Researcher: The surface in question is a patch of loops and neighbouring strands on a gammaproteobacterial DUF7606 domain-containing protein, covered by an antibody Fv.

Target: MDESTVVRKAVNYNCGHGQRLKVTYGFNKQGLPTYAQAYLSGKTRFMPINLYLSDMVGTTFGDDNNFSLHTAGITSKKYRADIQVQSPSSEIIYKSCSAR

Starting heavy (HC) and light (LC) chains, each numbered sequentially: VH: EVQLQQSGTVLARPGTSVKMSCKASGYNFLLSRMHWVKQRPGQGLEWIGSIQVFRGRKNYKQKFKGKAKLTAVTSASTAYMEVNSLTNEDSAVYYCTRPDLSDGNAYWGQGTLVTVSA VL: DIQMTQTTSSLSASLGDRVTIGCRASQDNGNVVNWYQQKPDGAVRLLIYYDDNLSSGVPSRFSGSGSGTHFSLTISNLEQEDIGTYFCHQSSVYSRTFGSGTKLEIK

Backbone model:
Amino acid sequence: MDESTVVRKAVNYNCGHGQRLKVTYGFNKQGLPTYAQAYLSGKTRFMPINLYLSDMVGTTFGDDNNFSLHTAGITSKKYRADIQVQSPSSEIIYKSCSAR
Amino acid sequence: EVQLQQSGTVLARPGTSVKMSCKASGYNFLLSRMHWVKQRPGQGLEWIGSIQVFRGRKNYKQKFKGKAKLTAVTSASTAYMEVNSLTNEDSAVYYCTRPDLSDGNAYWGQGTLVTVSA
Amino acid sequence: DIQMTQTTSSLSASLGDRVTIGCRASQDNGNVVNWYQQKPDGAVRLLIYYDDNLSSGVPSRFSGSGSGTHFSLTISNLEQEDIGTYFCHQSSVYSRTFGSGTKLEIK
Repeated sequence: MDESTVVRKAVNYNCGHGQRLKVTYGFNKQGLPTYAQAYLSGKTRFMPINLYLSDMVGTTFGDDNNFSLHTAGITSKKYRADIQVQSPSSEIIYKSCSAR
Repeated sequence: EVQLQQSGTVLARPGTSVKMSCKASGYNFLLSRMHWVKQRPGQGLEWIGSIQVFRGRKNYKQKFKGKAKLTAVTSASTAYMEVNSLTNEDSAVYYCTRPDLSDGNAYWGQGTLVTVSA
Repeated sequence: DIQMTQTTSSLSASLGDRVTIGCRASQDNGNVVNWYQQKPDGAVRLLIYYDDNLSSGVPSRFSGSGSGTHFSLTISNLEQEDIGTYFCHQSSVYSRTFGSGTKLEIK
């Protein structure tokens, strides 16, 4: 899979407990995801696609030792699926997030 | 070459348990997730759950919580599923599968047939 | 959970035909759909992932399409080896659902 980004898409989410989150996604020229980026815990966090934990049933950005974002399969044409975000300690910090 | 080799056919009595295996080769088993799927005779496919091998983190479909138990042994590159309190409804073929986005493919084991009869 | 409906349970077609197998989601949640083939001997393989991406090693006569709640798999120039059952599949963070399957036979 080509991991070079050629297009970016941004999504605003409404999450549980009244939280809001904006995520920017990168996609390659095949339309497959390459990264997610969001302001988390006081800093902009860059979460590259995790090709080991991503599969045909779901996409994971980041890893278990860092912030991670979990969603369904997404493409540059369909990138507004629900998401969940975990801290480096694997605590869920954004839950029940739906695109606005 | 990625291969998922599943354990053989099981004939079991109601009320007992069965533990089946899925031995993986040809990829980094430790950093991956393994999924399990049930298919009753003449019926469609039904997702059971998955295990993230490194952390041992498990996700189950609600109806299978407490019914199926997923484990993995990294030194043997083998994922396991145990199904307890067997009834006739548990008679099925059980598949392990590893979908891999980077490869643009999904690898499936050959299936394990479990038959539960008195 | 999203229900995935394949209203056609079996389909009979001739060699060389163009065949379209349909799948409908109970609601539009914006998620992608995958397609799987199960051969008569039980072997399962991925054909199409993320709506319209051809899986590795799958012949180009297979294609996927769909939008909203309607999805389809098309097989052009049907061959004997295409006998089997075809399942659509959708997943999200919260659910993973297969369609009931469409059995394809050659007459």

Modeller: The structures are computer models, and every binding effect is predicted from them, not measured. Both chains meet the target loop from Tyr52 to Val57, while LC also reaches Lys78 and Asp82.

Researcher: True or false: HC G104L would outperform the starting design.

Modeller: False, it is predicted to underperform badly. Gly104 in CDR-H3 only grazes target Met56, and with leucine no reliable pose emerges. There may be no room for a side chain.

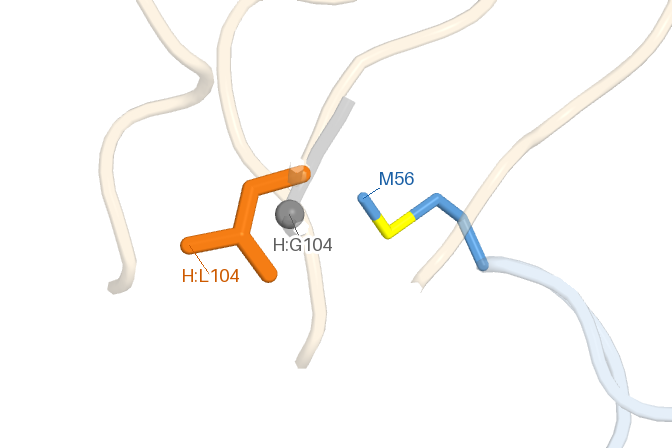
HC G104L beside target Met56, with the old side chain gray, the new one orange and the target blue. Dashes in these pictures mark polar contacts in a single prediction; the text follows the consensus of the predictions, so the two can differ.

Researcher: Does the Fv bind better with HC R55H, HC G104W and LC G30D?

Modeller: No, far worse in the prediction, with no dependable pose. HC Arg55 had a salt bridge to target Asp64, and LC Gly30 skimmed target Lys78. Bulk at HC 104 is again suspect, but the effects can't be separated.

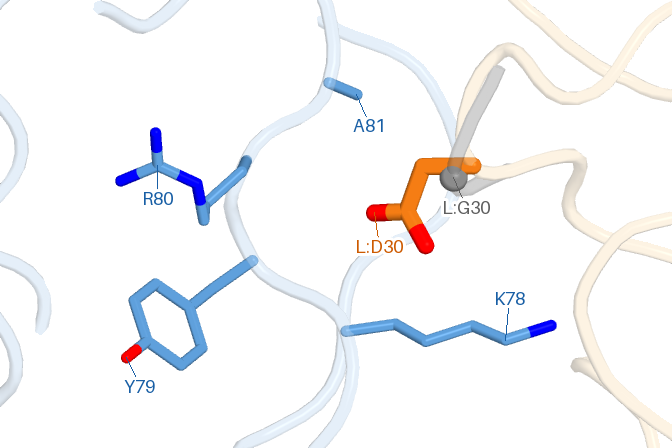
LC G30D, overlaid on the earlier pose, with target Lys78, Tyr79, Arg80 and Ala81.

Researcher: Does LC Y94I do anything to binding?

Modeller: Yes, it sharply weakens predicted binding, leaving the pose uncertain. Tyr94 in CDR-L3 rests on target Asp82 and hydrogen-bonds to the backbone of target Ser96. Isoleucine probably lacks both the reach and the hydroxyl needed.

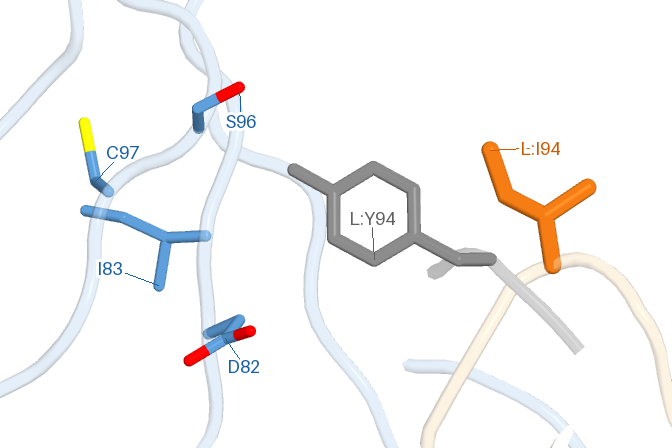
LC Y94I, overlaid on the earlier pose, with target Asp82, Ile83, Ser96 and Cys97.

Researcher: Does the variant with LC N31A and V32F outperform the starting design?

Modeller: Yes, it is predicted to, and becomes the best design so far. In CDR-L1, Ala31 keeps the backbone hydrogen bond to target Lys78. Val32 covered target Gly73 and Lys78, and Phe32 adds Ile74 and Thr75. The broader ring plausibly helps, though neither edit appears alone and other contacts shift too.

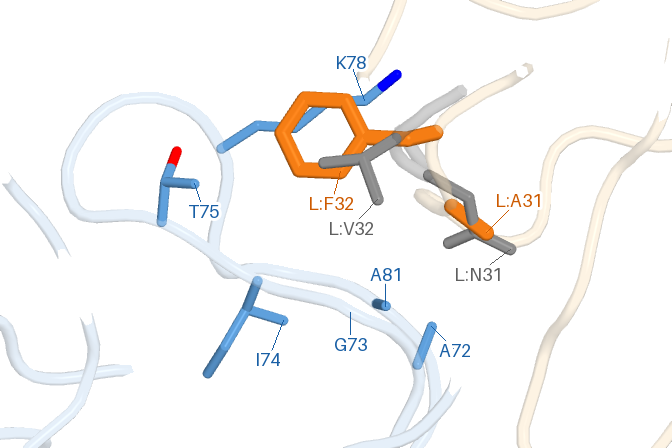
LC N31A and V32F with target Gly73, Ile74, Thr75 and Lys78.

Researcher: Is the variant with HC F54L and LC V93I a weaker or stronger partner?

Modeller: Apparently neither, by prediction, so both are dropped. Leucine loses the contact that Phe54, in CDR-H2, makes with target Tyr52. LC Ile93 touches target His70, Asp82, Ile83 and Gln84 just as the similarly branched valine does.

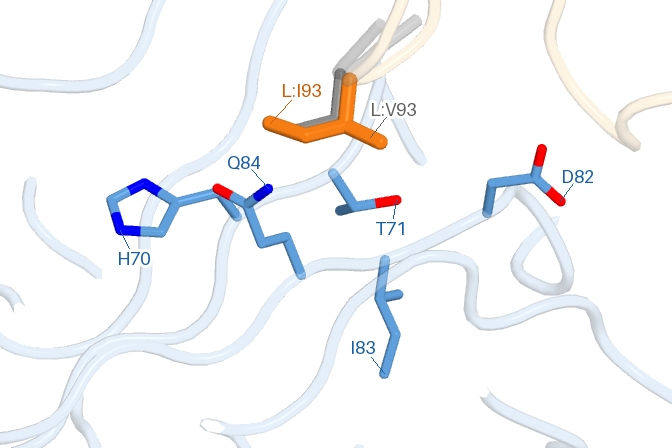
LC V93I with target His70, Asp82, Ile83 and Gln84.

Researcher: True or false: HC F54M would outperform the best design so far.

Modeller: False, the two are expected to tie, and Phe54 stays. Methionine also lies against target Tyr52, so that contact seems not to need a ring.

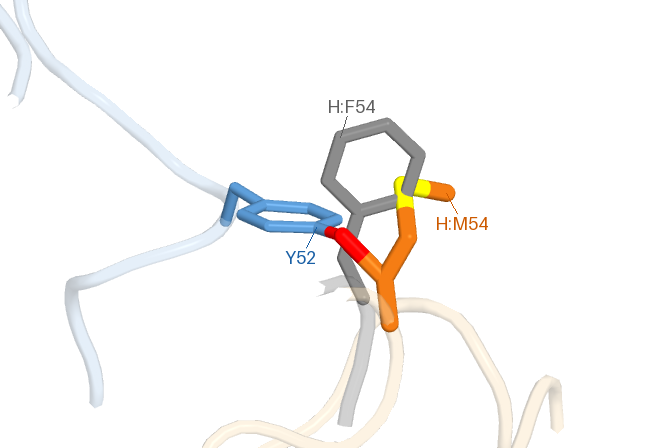
HC F54M beside target Tyr52.

Researcher: Does the Fv bind better with LC G30N?

Modeller: Yes, better in the model, and the edit is kept. Gly30 only brushed the target, whereas asparagine leans on target Arg80 and hydrogen-bonds to its backbone. That apparently outweighs a lost backbone bond between LC Asn29 and target Asp82.

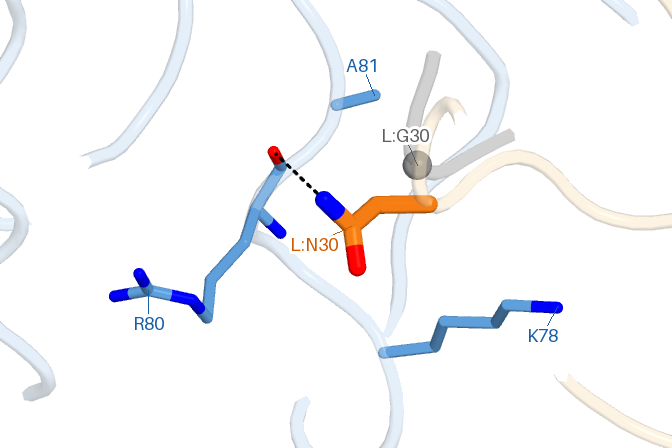
LC G30N with target Lys78, Arg80 and Ala81.

Researcher: Does HC F54Y do anything to binding?

Modeller: Not really, it is predicted to be neutral and isn't adopted. Tyrosine loses steady contact with target Tyr52. Together with the leucine and methionine variants, this suggests the contact contributes little.

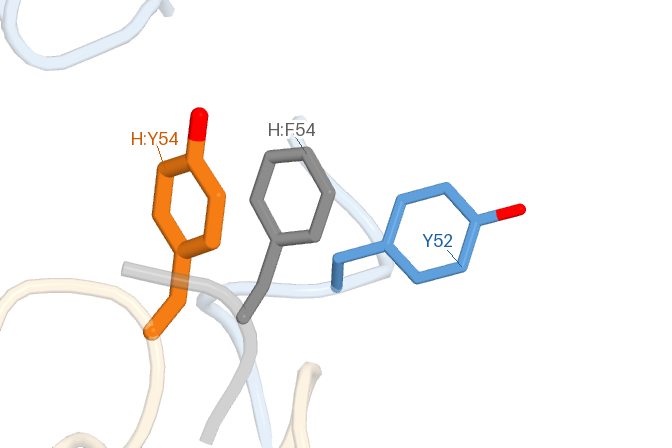
HC F54Y beside target Tyr52.

Researcher: Does the HC H35K variant outperform the best design so far?

Modeller: No, it is computed to fall far behind, with no convincing pose. His35 in CDR-H1 hydrogen-bonds to target Asp55. Lysine offers a complementary charge, but its long, flexible chain may not fit where the compact ring does.

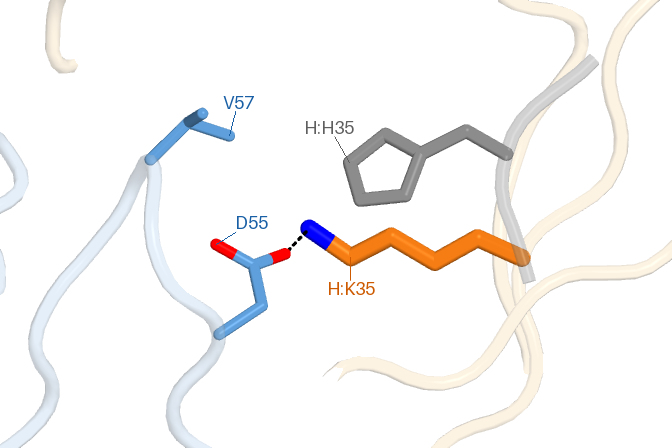
HC H35K with target Asp55 and Val57.

Researcher: Is the LC Y49R variant a weaker or stronger partner?

Modeller: Much weaker, the prediction says. Arginine still touches target Met56, as the framework tyrosine does, but HC Leu101 and LC Tyr50 lose their packing and backbone hydrogen bond, respectively, with that residue. Tyr50 also leaves target Gly73. A charge probably disturbs the nonpolar enclosure around the methionine.

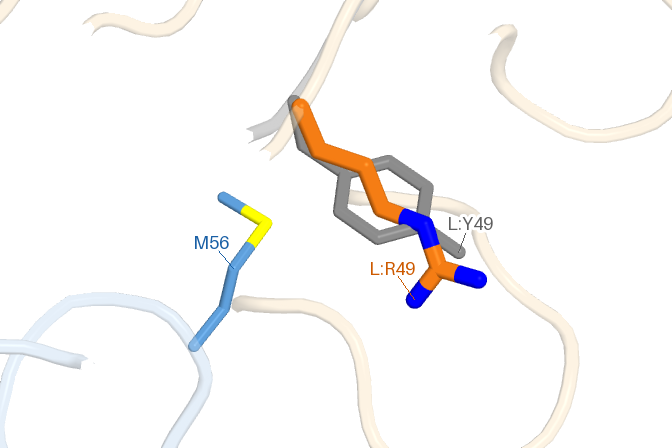
LC Y49R beside target Met56.

Researcher: True or false: LC V93K would outperform the best design so far.

Modeller: False, it is expected to do far worse, and no trustworthy pose remains. Valine nestles against target His70, Asp82 and Ile83. Since isoleucine seemed tolerated, the site probably prefers a branched nonpolar group, despite the nearby aspartate.

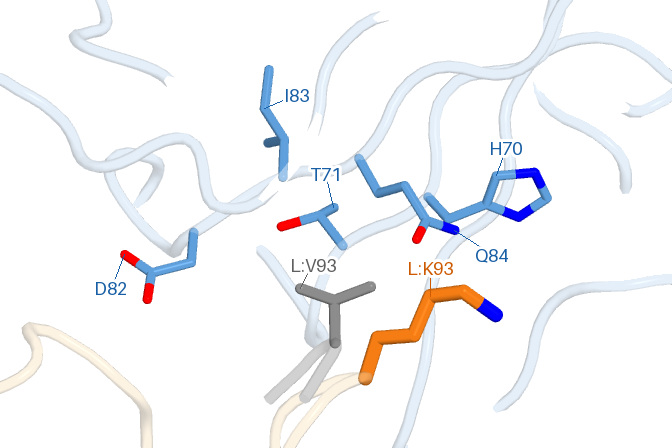
LC V93K with target His70, Asp82, Ile83 and Gln84.

Researcher: Does the Fv bind better with HC R57L, HC D100M and LC N34W?

Modeller: No, predicted binding is much worse. Leucine forfeits HC Arg57's salt bridge to target Asp64, and HC 100 remains barely in contact. LC Trp34 presses on target Met56 and Val57, which asparagine only skirted, but LC Ser91 loses its hydrogen bond to Val57 and LC Val93 loses packing. Lost charge pairing or crowding could be responsible.

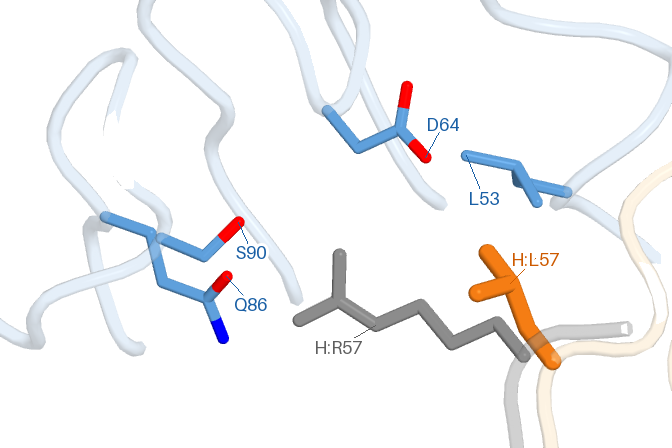
HC R57L with target Leu53, Asp64 and Gln86.

Researcher: Does HC R33L do anything to binding?

Modeller: Yes, it strengthens predicted binding and is carried forward. Arg33 in CDR-H1 had a salt bridge to target Asp55 and a hydrogen bond to the backbone of target Leu53. Leucine instead sits against Leu53, Ser54 and Asp55. Perhaps burying arginine costs more than those bonds repay.

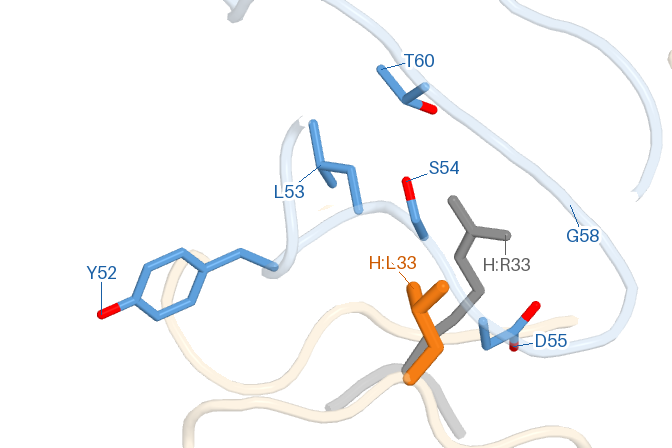
HC R33L with target Leu53, Ser54 and Asp55.

Researcher: Does the HC S32G variant outperform the best design so far?

Modeller: No, they perform alike in the model, so serine stays. It has no steady target contact, while glycine makes backbone hydrogen bonds with target Leu51 and Tyr52. The added contacts don't explain the tie.

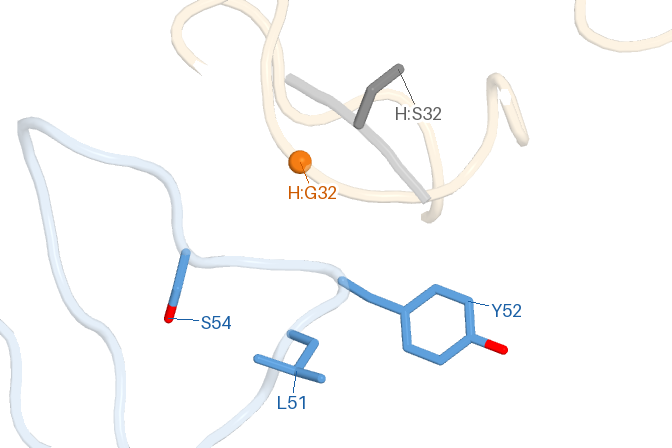
HC S32G with target Leu51, Tyr52 and Ser54.

Researcher: Is the HC L31I variant a weaker or stronger partner?

Modeller: Neither, as modelled, and leucine stays. These equally sized nonpolar side chains both rest on target Tyr52 from CDR-H1.

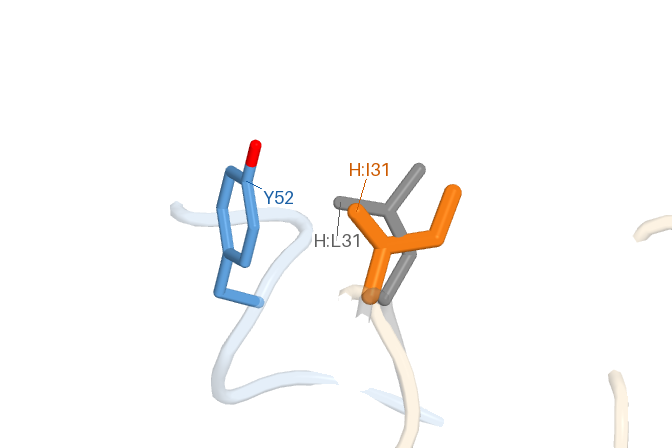
HC L31I beside target Tyr52.

Researcher: True or false: HC L31I with HC D103T and LC R96W would outperform the best design so far.

Modeller: True, it is predicted to, and all three are kept. HC Ile31 still meets target Tyr52 and was neutral alone, while HC 103 has no steady contact either way. In CDR-L3, Trp96 lies against target Val57, which arginine hardly reached, and Val93 and Tyr94 gain contact with target Gln84. Nonpolar cover for Val57 is a plausible cause, but D103T could contribute.

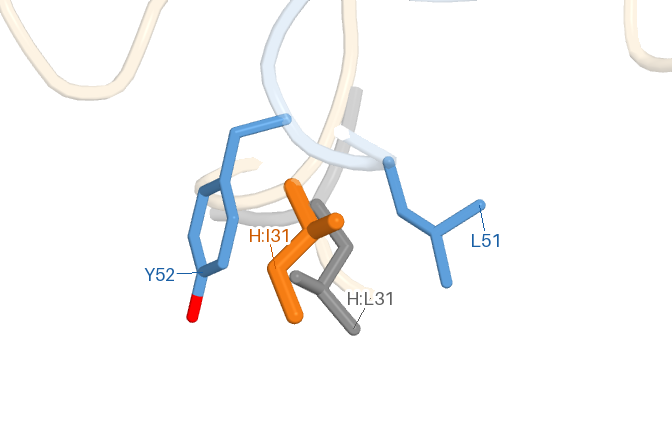
HC L31I with target Leu51 and Tyr52.

Researcher: Which design is best overall?

Modeller: That one, predicted to bind far better than the start, with a confidently modelled interface. It carries HC L31I, R33L and D103T, and LC G30N, N31A, V32F and R96W.

Final sequences: VH: EVQLQQSGTVLARPGTSVKMSCKASGYNFLISLMHWVKQRPGQGLEWIGSIQVFRGRKNYKQKFKGKAKLTAVTSASTAYMEVNSLTNEDSAVYYCTRPDLSTGNAYWGQGTLVTVSA VL: DIQMTQTTSSLSASLGDRVTIGCRASQDNNAFVNWYQQKPDGAVRLLIYYDDNLSSGVPSRFSGSGSGTHFSLTISNLEQEDIGTYFCHQSSVYSWTFGSGTKLEIK

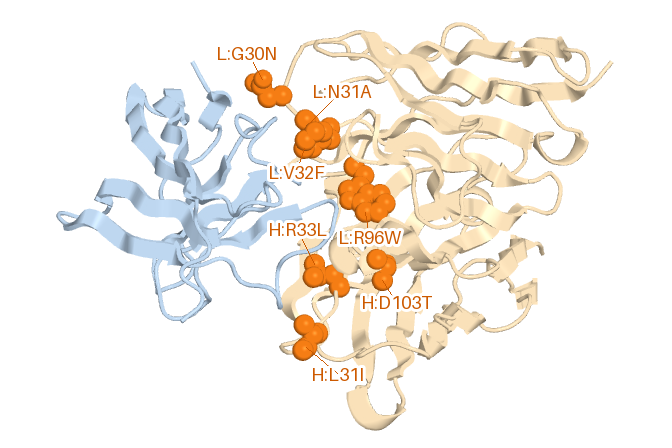
The final complex, target pale blue and binder pale orange, with changed side chains as orange spheres.

Researcher: What does this target want from a binder?

Modeller: The predictions favor nonpolar cover along its central loop: HC Leu33 on target Leu53, HC Leu101 and LC Tyr49 and Tyr50 around target Met56, and probably LC Trp96 on target Val57. Nearby, they favor LC Phe32 across target Gly73 to Lys78, a branched nonpolar residue at LC 93, and tyrosine at LC 94.

The favored polar contacts are HC His35 with target Asp55, LC Asn30 with the backbone of target Arg80, and probably HC Arg55 and Arg57 with target Asp64. HC 31, 32 and 54 look tolerant. The predictions argue against bulk at HC 104 and against long, positively charged side chains at HC 33, HC 35, LC 49 and LC 93, even where a target aspartate lies close by.